An isoleucine at the start of a short helix anchors this site on a beta-hydroxyacyl-ACP dehydratase from an unclassified Spirochaetota bacterium. The starting nanobody surrounds it with framework, CDR1 and CDR3 residues, while CDR2 lies along a neighboring strand. All structures and outcomes here are computed, and none has been checked by experiment.

Target: MNELWHFLKNLTETDAHGISAETRLETGSLWFDGHFPGSPILPGIAQIAIVSDVLKEHAKRNSRDIAISGISRVRFRQFVRPGDTLQVTVTPDKHDPSVYKFRVLCNGQIACNGLMATAPRTRS

Starting nanobody: QVQLVESGGGLVQAGGSLRLSCAASGSISSAKAVGWYRQAPGKQRELVAAILGENAKDYADSVKGRFTLSRDNAKNTVYLQMNSLKPEDTAVYYCNVLLRGSYWGQGTQVTVSS

This is the structural model for those sequences.
């Protein structure tokens, strides 16, 4: 959990109860390993994992523990490379507030978007 | 350091089925995400199916309803059940596991004949 904080900063609430955060992808990040020698590109599942970390950290700051219960309509629009800064925004759906529309921006352009659903975490 | 080995590929007639397996050399129960990718000749590698955390799944539009992704943590294995296969599904399929680092298998060929 502490390593998560090293990748996220400026986690804030936005208008319409949205959440915004940033992360910079370091050139030495292990998440680029093996994904393409000479042309490192962040795997799509890593972008989804970053979005989930934003939701979980925001929940934690509000004394809630959540799990991700669903993902849907995920689209990848452009490649993300070492040294890029990602801006993540998530906005609750107006019909189901446990569902969030997410956008991952790289250099001002959408790199990834979709829906992510949350539920309270249950143990055992 | 986790090693991934894909298996279950091969030649199959259109409309047929294959089950891909991805065996991990270590535990994948704490993986942040697992996924299957494919790369057809002359094309970029694309995400086909993913699990985020324990059970949040999504699929590329081109395979929804035909492919089912699953994970067996006790066996450290990820599966891709592929039904109603089409020639367009012909590709090398790669398993990817996101733990502290990103790990990839060497791929398994799937060829669907018309």
């Amino acid at each position: 959990m502490n390593e998560l904080w090293h990748f996220l900063k400026n986690l804030t609430e936005t208008d319409a109860h949205g959440i915004s955060a940033e992360t910079r992808l370091e050139t030495g990040s292990l998440w680029f390993d093996g994904h393409f020698p000479g042309s490192p590109i962040l795997p799509g599942i890593a972008q989804i994992a970053i979005v989930s970390d934003v939701l979980k950290e925001h929940a934690k700051r509000n004394s809630r523990d959540i799990a991700i219960s669903g993902i849907s309509r995920v689209r990848f629009r452009q490649f993300v490379r070492p040294g890029d800064t990602l801006q993540v925004t998530v906005t609750p759906d107006k019909h189901d507030p446990s569902v969030y529309k997410f956008r991952v921006l790289c250099n001002g352009q959408i790199a990834c978007n979709g829906l992510m659903a949350t539920a309270p975490r249950t143990r055992s | 350091q986790v090693q991934l080995v894909e298996s279950g590929g091969g030649l199959v007639q259109a409309g047929g089925s294959l089950r891909l397996s991805c065996a991990a050399s270590g535990s994948i129960s704490s993986a942040k995400a697992v996924g299957w990718y494919r790369q057809a000749p002359g094309k970029q590698r694309e995400l086909v199916a993913a699990i985020l955390g324990e059970n949040a799944k999504d699929y590329a539009d081109s395979v929804k309803g035909r492919f089912t992704l699953s994970r067996d943590n006790a066996k450290n294995t990820v599966y891709l059940q592929m039904n109603s296969l089409k020639p367009e599904d012909t590709a090398v399929y790669y398993c990817n596991v996101l733990l502290r680092g990103s790990y990839w298998g060497q791929g398994t060929q799937v060829t669907v004949s018309s």

That isoleucine is target I45. Residues belong to the nanobody unless marked as the target's, and numbering is sequential along each chain, with no antibody scheme. Each mutant is built on, and compared with, the best design so far.

## Mutant 1: G101R/S102T

In CDR3, G101 grazes target L30 and W31, while S102 rests on that tryptophan and shares a backbone hydrogen bond with the leucine. What does G101R/S102T do?

Prediction: The pair is expected to enhance affinity, and both mutations carry forward. R101 packs on target L30 and forms a salt bridge with target D33, while T102 contacts target W31 and P43. Either the charge pairing or threonine's extra methyl could be responsible.

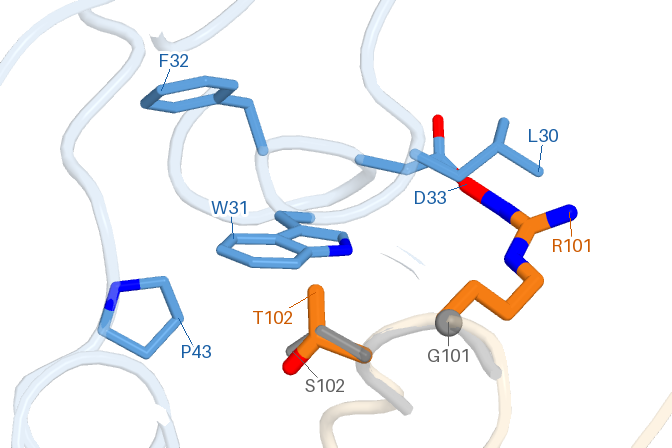
G101R/S102T near target L30, W31, D33 and P43, with old side chains gray, new ones orange and target residues blue. The close-ups each come from a single predicted structure, whose polar contacts are dashed; the text follows the consensus of the predictions, so the two can differ.

## Mutant 2: R100Y

R100 in CDR3 now lies against target M1. How does an aromatic ring fare with R100Y?

Prediction: Expected affinity is about the same, so arginine stays. Y100 packs on target E3, and its backbone hydrogen-bonds to target W31. K32 and L98 lose touch with target W5, so gains and losses may cancel.

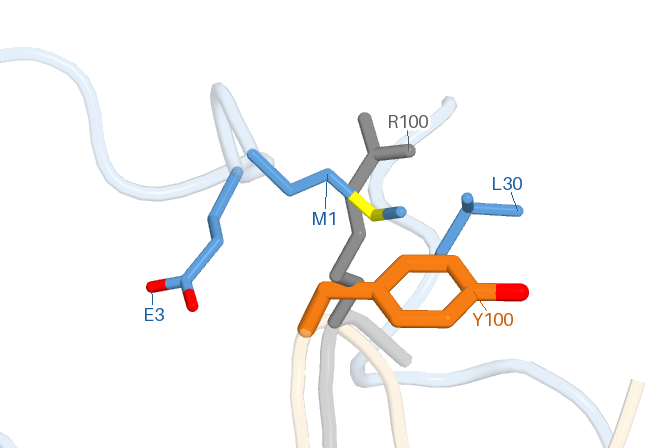
R100Y with target M1, E3 and L30.

## Mutant 3: L98I

L98 in CDR3 sits against target W5, I45 and A46. What happens when L98I moves the side chain's branch point?

Prediction: The swap is expected to reduce affinity and is dropped. I98 keeps target I45 and touches W31, but leaves W5 and A46. Branching closer to the backbone probably fits this hydrophobic patch less well.

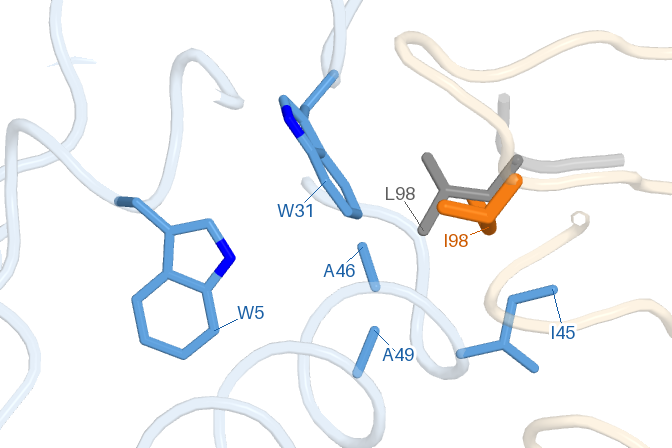
L98I among target W5, W31, I45 and A46.

## Mutant 4: N55Q

N55 in CDR2 has no lasting contact with the target. What comes of lengthening it with N55Q?

Prediction: Affinity is expected to fall, so asparagine remains. Q55 only brushes target S69, while D58 loses its hydrogen bond to the backbone of target R73 and T102 leaves target P43. The cost may be indirect.

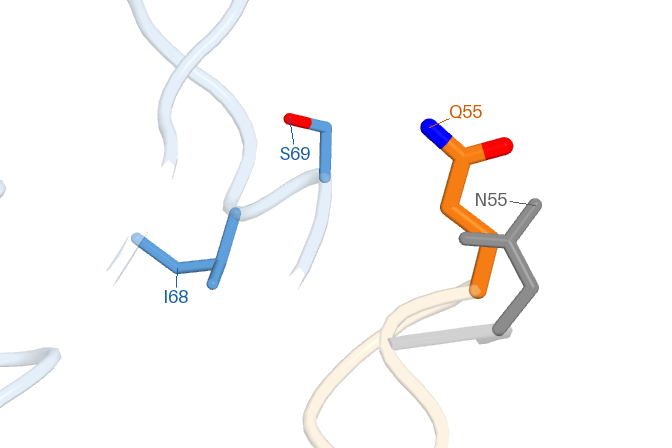
N55Q beside target I68 and S69.

## Mutant 5: V34R

V34 in CDR1 makes only glancing contact with target I45. How does V34R, long and charged, compare?

Prediction: No real change in affinity is expected, and valine stays. R34 is just as marginal to the interface and finds no charged partner on the target. L98 gains contact with target W31, to no apparent benefit.

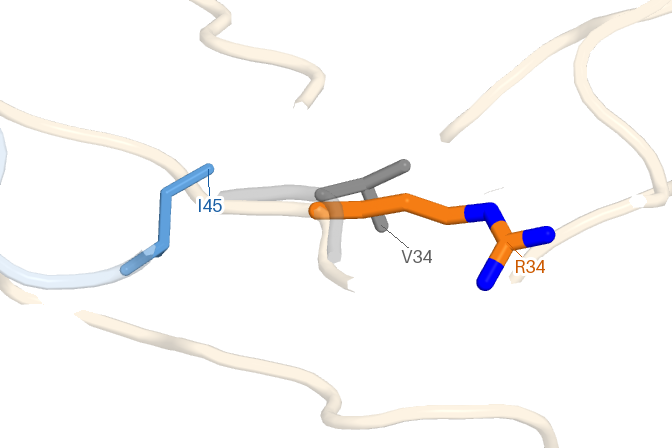
V34R near target I45.

## Mutant 6: L98G

L98G removes the side chain that meets target W5, I45 and A46. How does the interface respond?

Prediction: This is expected to reduce affinity sharply, and leucine is kept. The complex cannot be modelled reliably. Glycine probably leaves a hydrophobic gap and loosens CDR3; together with L98I, this suggests both bulk and shape matter.

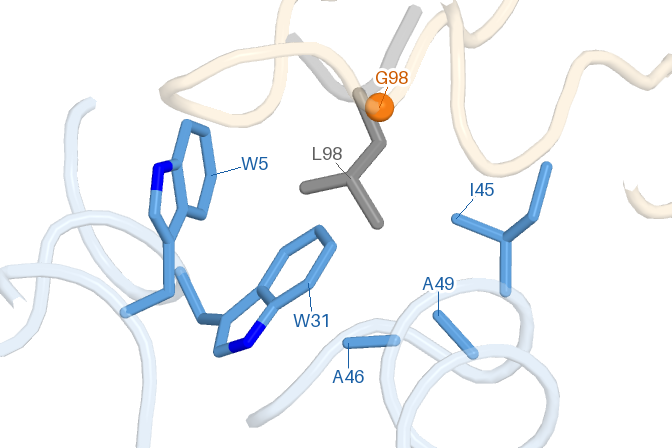
L98G with target W5, I45 and A46.

## Mutant 7: D58E

D58 in CDR2 packs on target I71 and S72 and hydrogen-bonds to the backbone of target R73 and V74. What does the extra carbon of D58E do?

Prediction: Lower affinity is expected, so aspartate stays. E58 keeps the bond to target V74 but loses the one to R73, and L47, N96 and L98 come away from target I45. The longer acid may nudge the nanobody out of position.

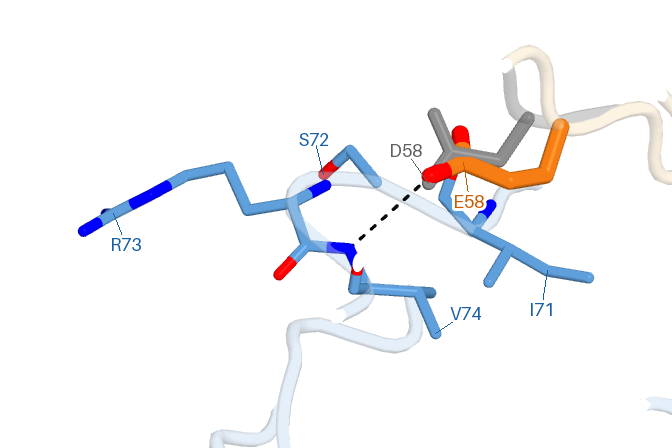
D58E along target I71, S72, R73 and V74.

## Mutant 8: V34M

V34 still only skims target I45. What about V34M, with its flexible, nonpolar side chain?

Prediction: Methionine is expected to enhance affinity and joins the best design so far. M34 also has little contact with target I45, while L98 gains target W31 and W104 loses target G34. The contacts do not explain the gain, since the neutral V34R brought the same L98 contact.

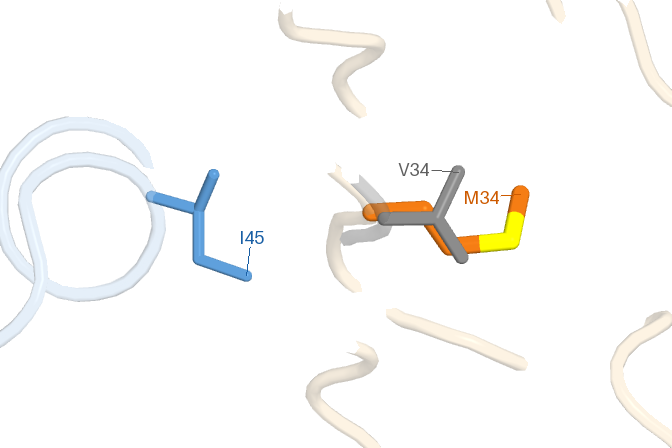
V34M near target I45.

## Mutant 9: G35L

Next door, G35 lies at the edge of contact with target I45. What happens when G35L adds a hydrophobic side chain?

Prediction: A large drop in affinity is expected, so glycine remains. No dependable binding arrangement emerges. Leucine may take up space that target I45 needs, or disturb the nanobody's own packing.

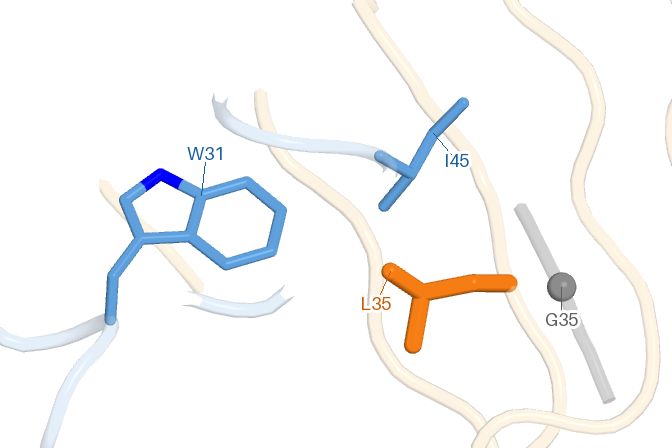
G35L with target W31 and I45.

## Mutant 10: L52T

L52 in CDR2 contacts target I48, A49, S52, I68, I71 and M116. How does the smaller, more polar threonine of L52T fare?

Prediction: L52T is expected to enhance affinity and is carried forward. T52 touches only target I71, but E54 now forms a salt bridge with target K56 and packs on target A67 and I68. Less bulk may let CDR2 settle differently, so a long list of contacts need not mean the best fit.

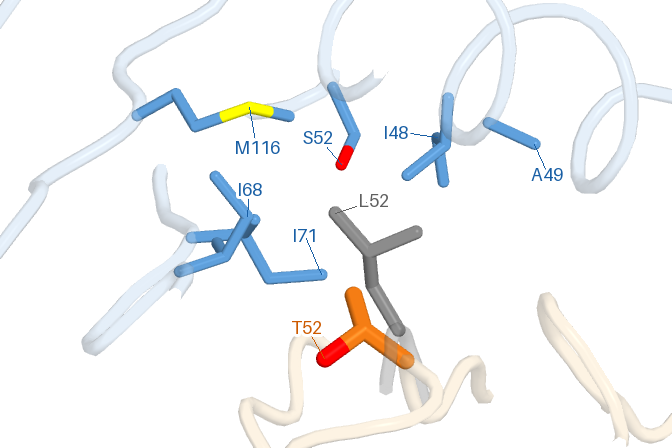
L52T among target I48, A49, S52, I68, I71 and M116.

## Mutant 11: A56W

A56 in CDR2 rests on target G70 and I71. What does a large ring do here, in A56W?

Prediction: The mutation is expected to reduce affinity greatly and is set aside. The model cannot place the nanobody with confidence. Alanine lies close to the target strand, where tryptophan probably has no room.

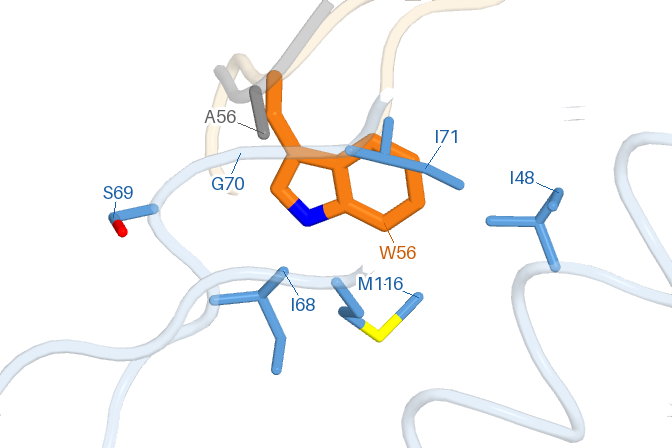
A56W beside target I68, G70 and I71.

## Mutant 12: E54S

E54 now forms salt bridges with target K56 and R121 and packs on target A67 and I68. How does the short, neutral serine of E54S compare?

Prediction: Expected affinity declines, and glutamate stays. S54 hydrogen-bonds to the backbone of target I68, which apparently cannot make up for the lost salt bridges and packing.

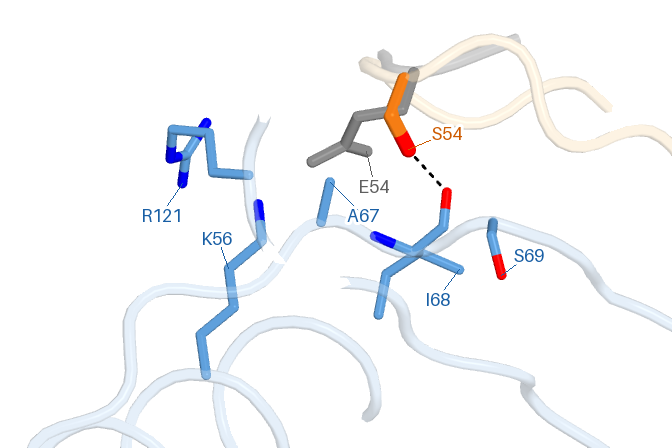
E54S with target K56, A67, I68 and R121.

## Mutant 13: D58L

D58 still hydrogen-bonds to the backbone of target R73 and V74, next to hydrophobic target I71. What follows from D58L, similar in shape but nonpolar?

Prediction: Leucine is expected to reduce affinity substantially and is not kept. L58 packs on target I48 and I71 but makes neither hydrogen bond. T52 also loses target I71, and E54 loses target I68, suggesting that aspartate helps position the whole loop.

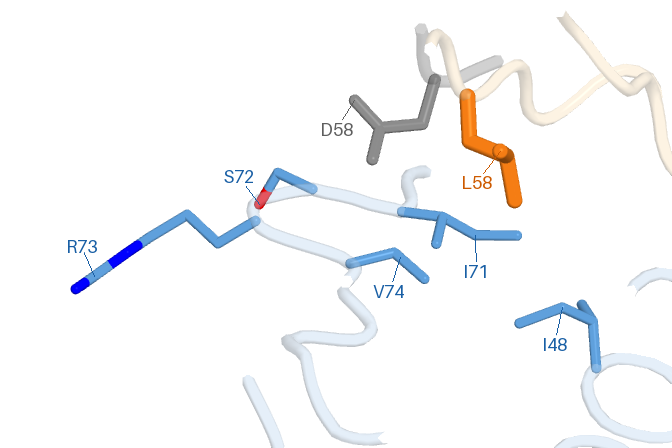
D58L with target I48, I71, R73 and V74.

## Mutant 14: M34F/E54D

M34 grazes target I45, and E54 pairs with target K56 and R121. What does M34F/E54D do, adding a ring and shortening the acid?

Prediction: Together they are expected to reduce affinity, and neither carries forward. F34 remains peripheral, while D54 keeps both salt bridges and adds a hydrogen bond to the backbone of target I68. T102 gains hydrogen bonds too. These contacts leave the decline unexplained, and either mutation could be the cause.

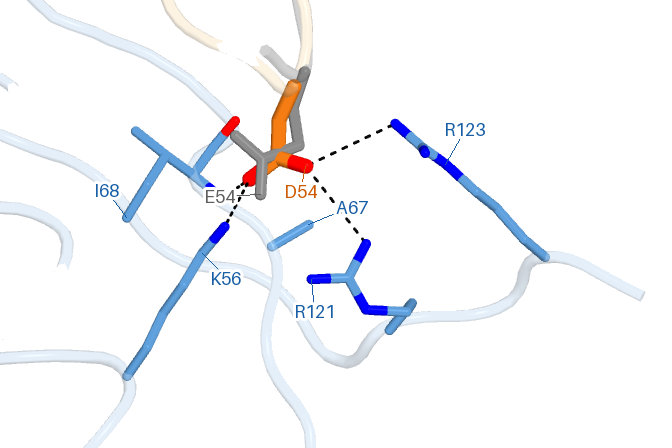
E54D with target K56, A67, I68 and R121.

## Mutant 15: K57M/R100M

K57 in CDR2 lightly touches target I71, and R100 now forms a salt bridge with target E3. What is the effect of removing both positive charges with K57M/R100M?

Prediction: Much weaker affinity is expected, so both original residues stay. M57 remains marginal, and M100 trades target E3 for packing on target W5. The lost salt bridge may contribute, but R100Y was tolerated in an earlier design, and K57M cannot be ruled out.

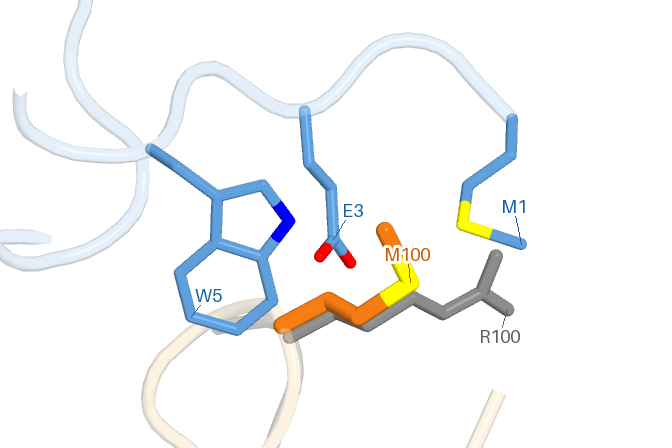
R100M with target M1, E3 and W5.

## Mutant 16: D58H

D58 lies along target I71 to V74, bonded to the backbone. How does D58H, with a polar ring, perform?

Prediction: Histidine is expected to reduce affinity steeply and is dropped. H58 packs on target I71 and V74 without either hydrogen bond, and T52 and E54 lose the same contacts as with D58L. A short carboxylate seems best suited to this backbone.

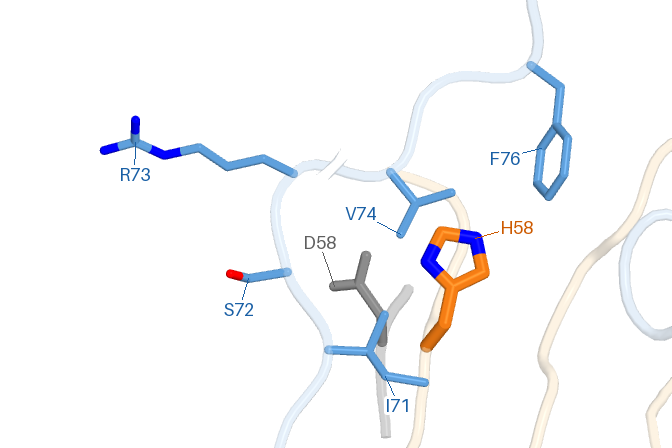
D58H along target I71, R73 and V74.

## The resulting design

The best design overall is V34M/L52T/G101R/S102T. Its interface is modelled with confidence, and its predicted affinity is far above the starting nanobody's.

Final nanobody: QVQLVESGGGLVQAGGSLRLSCAASGSISSAKAMGWYRQAPGKQRELVAAITGENAKDYADSVKGRFTLSRDNAKNTVYLQMNSLKPEDTAVYYCNVLLRRTYWGQGTQVTVSS

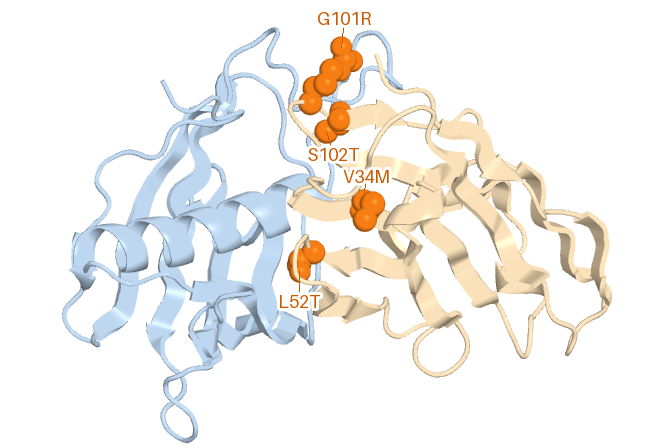
The final complex, with the target pale blue, the nanobody pale orange and the mutated side chains as orange spheres.

## What this target wants

The predictions favor a close fit around target I45: leucine at 98, glycine at 35 and, for unclear reasons, methionine at 34. A33, Y37, L47 and N96 complete this patch, though they were never varied.

Along the target strand, they favor aspartate at 58 to hydrogen-bond with the backbone, small residues at 52 and 56, and glutamate at 54 facing target K56 and R121. In CDR3, R101 and T102 are favored as a pair against target L30 and W31, although the salt bridge to target D33 is absent from the final model.

The predictions argue against bulk at 35 or 56, glycine or isoleucine at 98, glutamine at 55, serine at 54, the pairs M34F/E54D and K57M/R100M, and above all any replacement that costs D58 its grip on the target backbone.